The binder covers a mostly helical surface of OB0413, a putative metal-dependent hydrolase from Oceanobacillus iheyensis. The patch is rich in charged and polar side chains, with a loop near the N-terminus at its edge. The binder is a 123-residue nanobody. Every structure and binding effect described here is computed, and none is measured.

Target sequence: MDVRFPIGKLQVPEKVTIEDIHEWLKQIETYTNRLGETVNSLNDEELSKTYREGSWDIRQLVHHIADSQLNMYQRLKLALTDESPTVPAFDQEKWAIQPDTNLPVETSIKMLEGINERIVSLGYRLTEEQLDQSFVHQINGEISVASKVAKLAWHEEHHLAHIKIALSNNSGS

Starting binder: QLQLQESGPGLVKPSETLSLTCTVSGGSISSGEYHWSWIRQPPGKGLEWIGHIYYRGSTGYNPSLENRVTISVDTSKNQFSLKLSSVTAADTAVYYCAREGYSSPRGWSFDYRGQGTLVTVSS

A model of the two together, with the target as the first chain:
């Protein structure tokens, strides 16, 4: 198993169906509860564990998940409300070291509760035509609504897998 | 030992509404990890997913049925329900309620399912 990609890299079907969207929305909808059950009882020593040498620790991972969901949610709505708007890249490494990442993980769990419920409500109302709407990432080019929903689900599961690896290892500090 | 039990009429007249209730025992429907699903199997055919509900009320439906389907949840009774309107003979099937859970590497699957109830649409 490659610990950098414990659930593999994101794979988006060339043709995304409403059934695909619903599968991803189920992951997003149950995610915050599953993340909270994994991390809410961890002490500071456990939160300092890493999934590999030089990686973020669990505390950083939880805050990163919330930051990423917030950014991707905004891009999803921009794609649905504007005609292929350009969105900036964000520097996740610099975000992960800001002072607010020292807060209890509960703060990001609370953020995810609201953000993921909003994503799911929006997602269940997407039409086939809306799946093809897009935004333009400054570096990565055009990204569809369909691809963004896939990424929203995959990215959360990807980092939950990192957290579980860190908890099962003696690899942290 | 979670158990799911379907209940409701076994015979429904054409054009009427099929109505079923699933009672969950041995566990809570208010678990944030699961979805609660209705599936059916017409005679001689494979399983067809009808839709699901999350305990907070969010629903996803099979697009082929969504204009006729309503799934609802009553957390105080530990129950969820199916209404399928304007039924025809094509809606004759064994109807199951199920819990849908996620596990790696399998993904989403039905980990508990009721025994099923036959609903016949006939005049």
């Amino acid at each position: 198993m490659d610990v950098r990609f414990p659930i593999g890299k994101l794979q988006v079907p060339e043709k995304v169906t409403i059934e695909d969207i619903h599968e991803w929305l189920k992951q997003i909808e149950t995610y915050t509860n599953r993340l909270g059950e994994t991390v809410n009882s961890l002490n500071d020593e456990e939160l300092s564990k890493t999934y590999r040498e030089g990686s973020w620790d669990i505390r950083q991972l939880v805050h990163h998940i919330a930051d990423s969901q917030l950014n991707m949610y905004q891009r999803l709505k921009l794609a649905l409300t504007d005609e292929s708007p350009t969105v900036p890249a964000f520097d996740q490494e610099k975000w992960a070291i800001q002072p607010d990442t020292n807060l209890p993980v509960e703060t990001s769990i609370k953020m995810l509760e609201g953000i993921n419920e909003r994503i799911v409500s929006l997602g269940y109302r997407l039409t086939e035509e809306q799946l093809d709407q897009s935004f333009v990432h400054q570096i990565n080019g055009e990204i569809s609504v369909a691809s963004k929903v896939a990424k929203l689900a995959w990215h959360e599961e990807h980092h939950l897998a990192h957290i579980k690896i860190a908890l099962s290892n003696n690899s942290g500090s | 030992q979670l158990q799911l039990q379907e209940s409701g009429p076994g015979l429904v007249k054409p054009s009427e509404t099929l109505s079923l209730t699933c009672t969950v025992s041995g566990g809570s429907i208010s678990s944030g990890e699961y979805h609660w699903s209705w599936i059916r199997q017409p005679p001689g055919k494979g399983l067809e997913w009808i839709g699901h509900i999350y305990y907070r009320g969010s629903t996803g439906y099979n697009p082929s049925l969504e204009n006729r389907v309503t799934i609802s949840v009553d957390t105080s009774k530990n129950q969820f329900s199916l209404k399928l309107s304007s039924v025809t003979a094509a809606d004759t099937a064994v109807y199951y309620c199920a819990r849908e859970g996620y596990s790696s590497p399998r993904g989403w699957s039905f980990d508990y399912r009721g025994q099923g109830t036959l609903v016949t649409v006939s005049s």

Numbering runs sequentially along each chain and follows no antibody scheme. Each mutant is made from and compared with the reference, the best design so far.

## H35Y

Binder H35, in CDR1, rests against target K26 and hydrogen-bonds to E29. From what the model says, H35Y likely enhances binding greatly, and it becomes the reference.

Tyrosine keeps both contacts, adds a hydrogen bond to the target's K26 backbone, and lies against E29 and T30. Its longer reach probably fits this helix better. Elsewhere, binder E33 and Y102 gain contacts along the helix, while H52 loses target Y124.

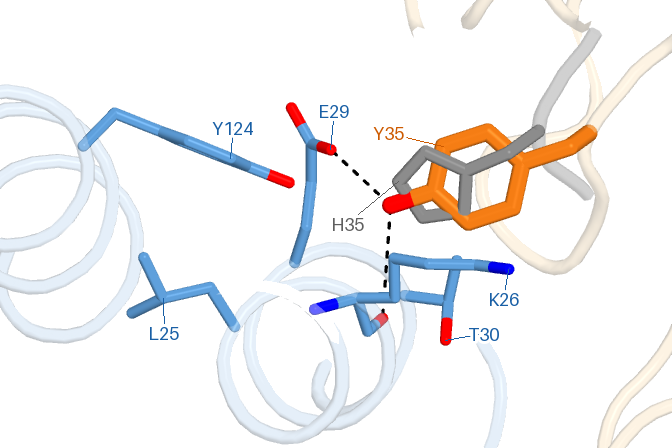
H35Y beside target K26, E29 and T30, with the old side chain gray, the new one orange and target residues blue. These views use one predicted model apiece and draw its polar contacts as dashes; the text follows the consensus of the predictions, so the two can differ.

## E33A

Binder E33, also in CDR1, touches target N33, R34 and E37, with its negative charge near that of E37. Introducing E33A sharply decreases predicted affinity. The model no longer places the binder reliably, so removing the like charge is evidently not enough.

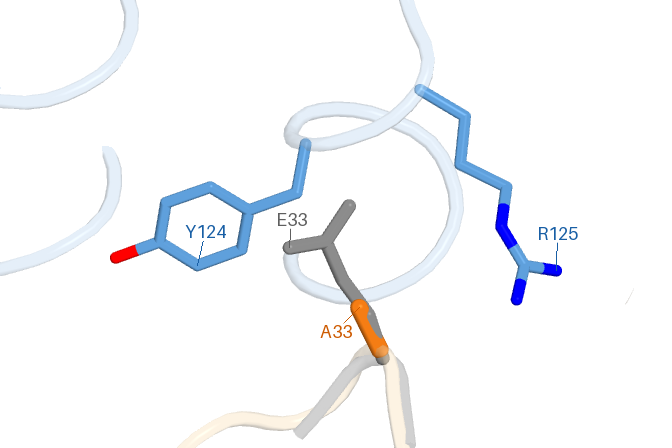
E33A near target Y124 and R125, with the old binder overlaid on the new pose.

## R56K

Binder R56, in CDR2, forms a salt bridge with target E117. The predicted outcome of R56K is a large loss of binding. No dependable pose emerges even though the charge is retained, which suggests that arginine's reach or its broad guanidinium group matters.

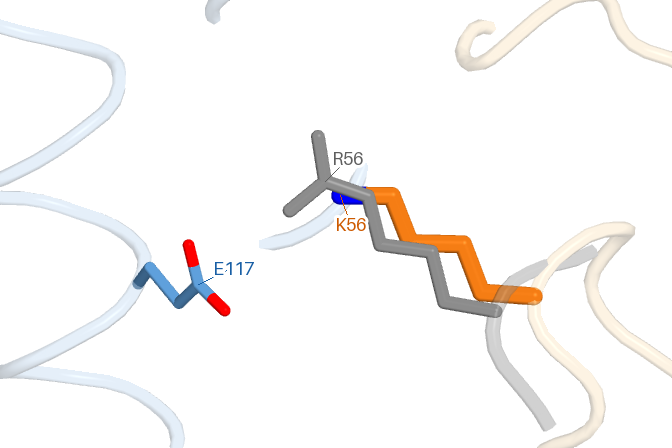
R56K beside target E117.

## E33T

The reference still has E33 against target N33, R34 and E37. Once E33T is introduced, the modelled interaction weakens severely. The binder's placement is uncertain, leaving no contacts to explain why.

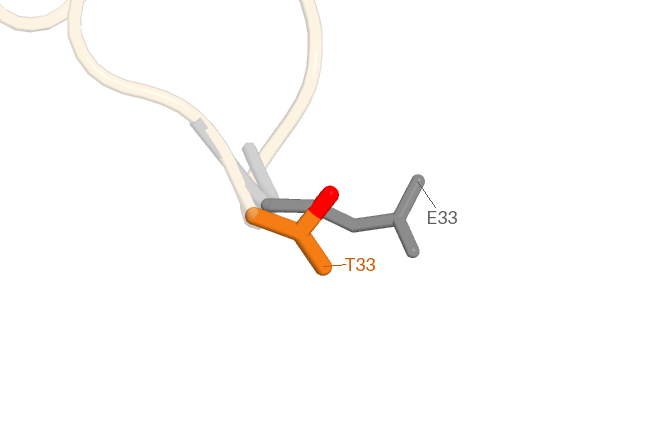
E33T, with the old binder overlaid on the new pose and no target residue close enough to draw.

## R56N

This substitution puts a short, neutral amide in place of the arginine paired with target E117. The R56N form is predicted to grip the target far less tightly. It finds no settled position, and asparagine cannot supply the salt bridge. As with lysine, the result points to a need for arginine itself.

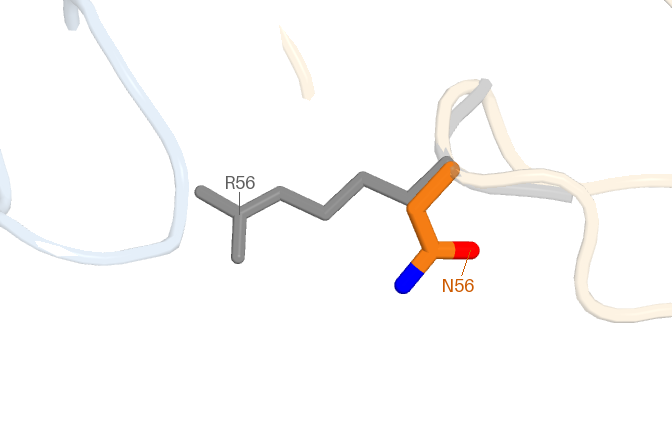
R56N, with the old binder overlaid on the new pose and no target residue within drawing range.

## E33S

Serine replaces the binder glutamate that touches target N33 and R34 and sits near the like-charged E37. According to the model, E33S likely enhances binding, and it joins H35Y in the reference.

S33 stays against target R34 and hydrogen-bonds to E37, plausibly turning a repulsion into an attraction. Alanine cannot make that bond. Threonine could, yet fares poorly in the same background, so a hydroxyl alone does not explain the gain.

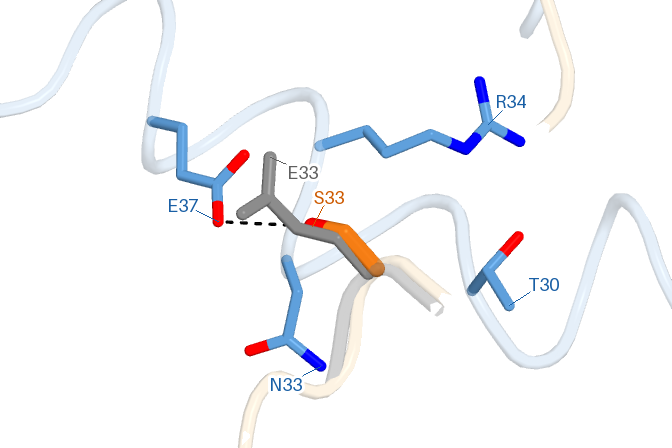
E33S among target T30, N33, R34 and E37.

## Y35H and Y102R

Binder Y35 covers target K26, E29 and T30. Binder Y102, in CDR3, hydrogen-bonds to target Q27 and touches R34 and E157. Introducing Y35H with Y102R greatly decreases computed affinity.

The pose becomes unreliable. Undoing the earlier gain at position 35 probably contributes, and the effect of Y102R cannot be separated from it.

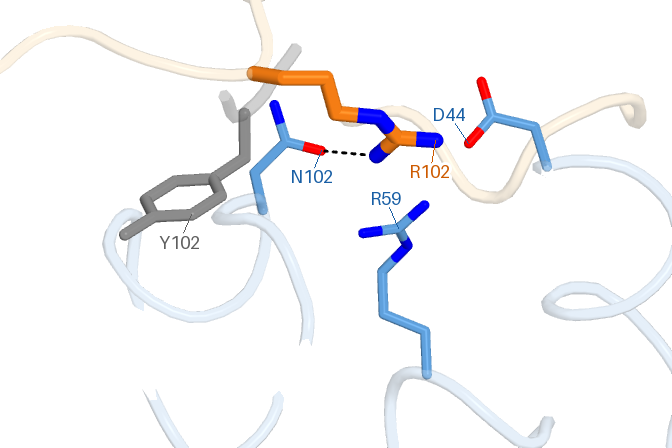
Y102R near target D44, R59 and N102, with the old binder overlaid on the new pose.

## Y35Q and S104W

Binder Y35 lies on the helix and hydrogen-bonds to target E29, while S104, in CDR3, touches target I7 in the loop. The expected outcome of Y35Q with S104W is a large loss of binding.

The model settles on no clear arrangement. Losing the tyrosine ring is a plausible cause, though the bulky tryptophan may also fit badly.

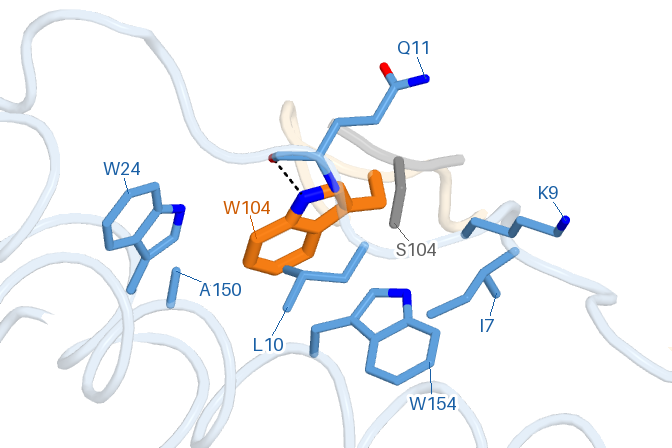
S104W near target I7, W24 and W154, with the old binder overlaid on the new pose.

## S104V

Here only the binder serine next to target I7 changes. Once S104V is introduced, the modelled interaction persists essentially unaltered, and the reference keeps serine.

Valine also touches I7, and binder W108 picks up contact with target T30. A small hydrophobic group apparently adds little here.

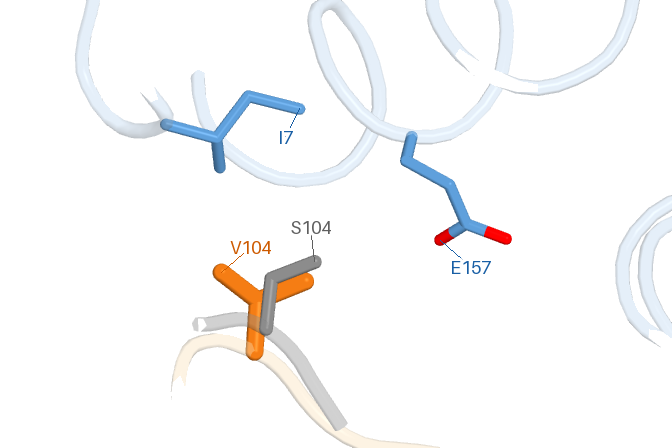
S104V beside target I7 and E157.

## G60Y and S104F

Binder G60, in CDR2, has no consistent contact with the target, and S104 lies against target I7. The form carrying G60Y and S104F is predicted to grip more tightly and becomes the reference.

Y60 reaches target Y124, while F104 keeps the contact with I7. Both rings may bury more surface, but neither substitution is tested alone, so the credit belongs to the pair.

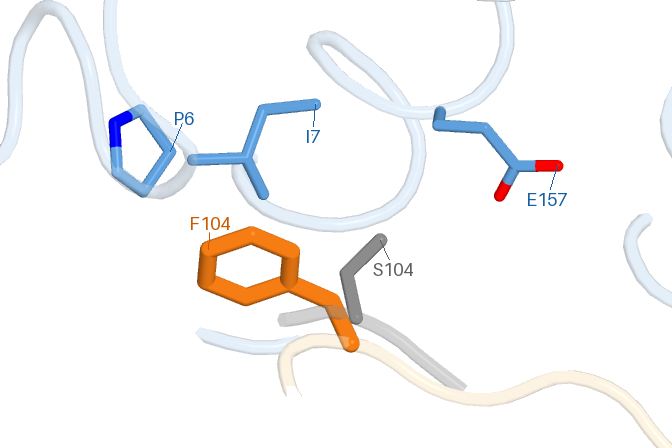
S104F beside target P6, I7 and E157.

## G32S

Binder G32, in CDR1, only grazes target E29, T30 and N33. From what the model says, G32S likely diminishes binding greatly.

Serine makes the same faint contacts, but neighboring binder S33 switches its hydrogen bond from target E37 to target N33. Glycine may permit a loop shape that a side chain disturbs.

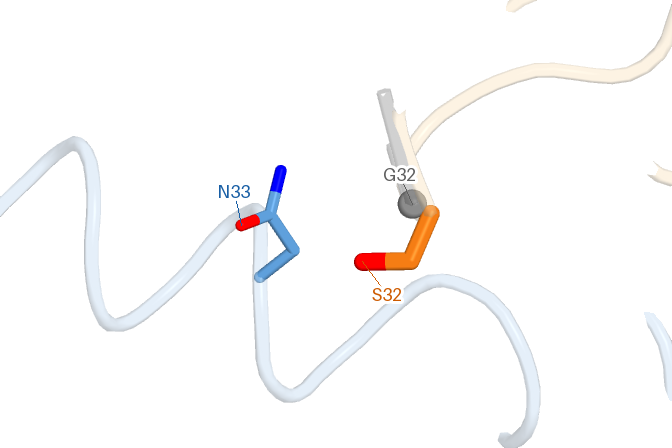
G32S beside target N33.

## G32Y and Y60G

Binder G32 skims the target helix, and Y60 leans on target Y124. Introducing G32Y with Y60G sharply lowers predicted affinity.

No trustworthy pose results. This fits a preference for glycine at position 32, although removing the Y60 ring may also cost something.

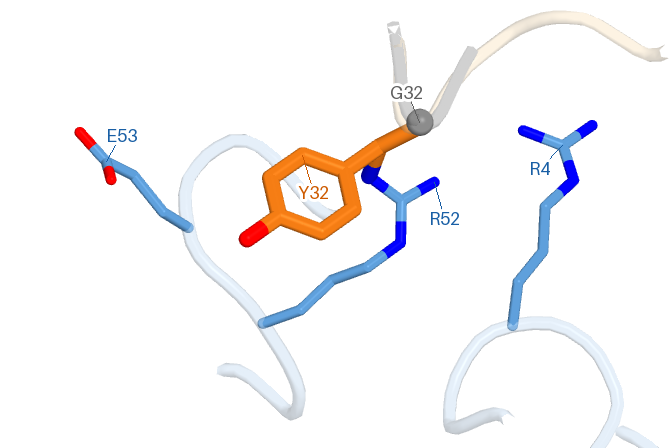
G32Y near target R4, R52 and E53, with the old binder overlaid on the new pose.

## W108I

Binder W108, in CDR3, spreads across target K26, Q27 and T30. The computed outcome of W108I is a large loss of binding.

Isoleucine merely brushes target E23 and K26, and a new contact between binder Y60 and target K26 does not compensate. The broad indole ring probably covers a stretch of helix that a compact side chain cannot.

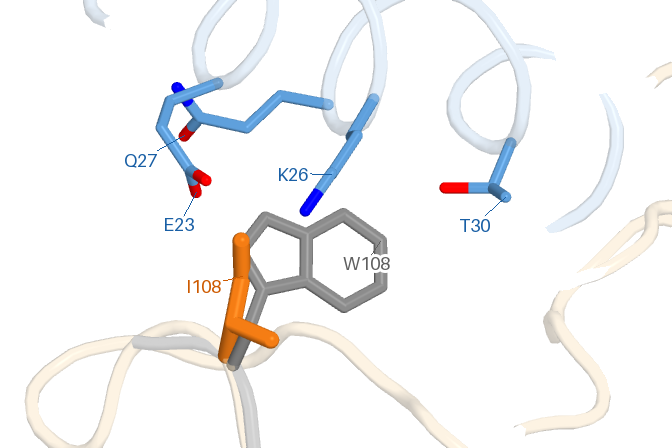
W108I beside target E23, K26, Q27 and T30.

## S33T and Y34H

Binder S33 hydrogen-bonds to target E37 and the backbone of R34, while binder Y34 has only marginal contact with target T30. Once S33T and Y34H are introduced, the modelled interaction strengthens slightly, and both are kept.

T33 rests against target N33, R34 and E37 without serine's hydrogen bonds, and H34 remains marginal. Binder Y54 gains contact with target T30, while Y102 loses target R34. Neither substitution can be credited alone. The contacts do not explain why threonine is tolerated here but not in E33T; the changes at binder positions 34, 60 or 104 may matter.

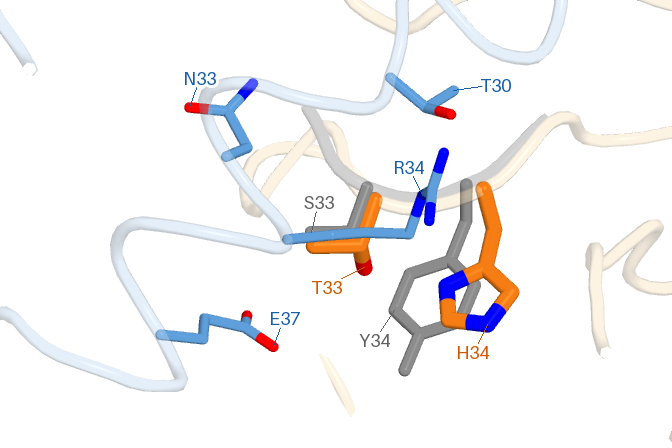
S33T and Y34H beside target T30, N33, R34 and E37.

## What the target wants

The best design overall is this last mutant, with E33T, Y34H, H35Y, G60Y and S104F relative to the start. It is predicted to bind far better than the starting binder, and its interface is modelled with confidence.

Final binder: QLQLQESGPGLVKPSETLSLTCTVSGGSISSGTHYWSWIRQPPGKGLEWIGHIYYRGSTYYNPSLENRVTISVDTSKNQFSLKLSSVTAADTAVYYCAREGYSFPRGWSFDYRGQGTLVTVSS

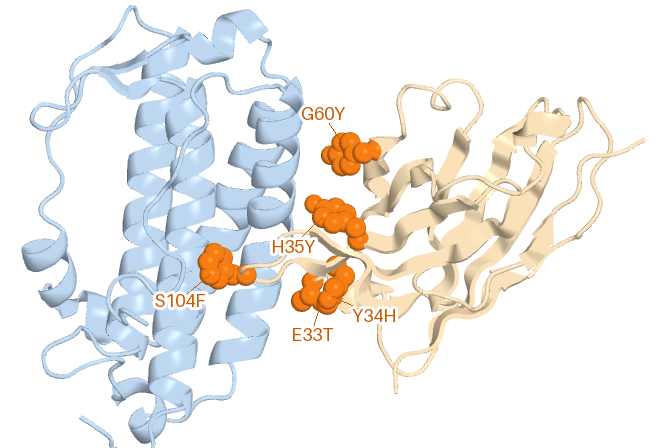
The final complex, with the target pale blue, the binder pale orange and side chains that differ from the start as orange spheres.

The predictions favor large aromatic side chains over the target helix from K26 to T30: tyrosine at binder position 35, which also hydrogen-bonds to target E29, and tryptophan at 108. They also favor arginine at 56, opposite target E117. Binder Y60 and F104, favored as a pair, meet target Y124 and I7. Binder H52, Y54, E100 and Y102 add contacts, including a salt bridge from E100 to target K26, but none is tested alone.

At binder position 33, facing target E37, the predictions prefer serine to glutamate, reject alanine and accept threonine only in the later background. They argue against adding a side chain at G32, shrinking Y35 or W108, or replacing R56, even with lysine.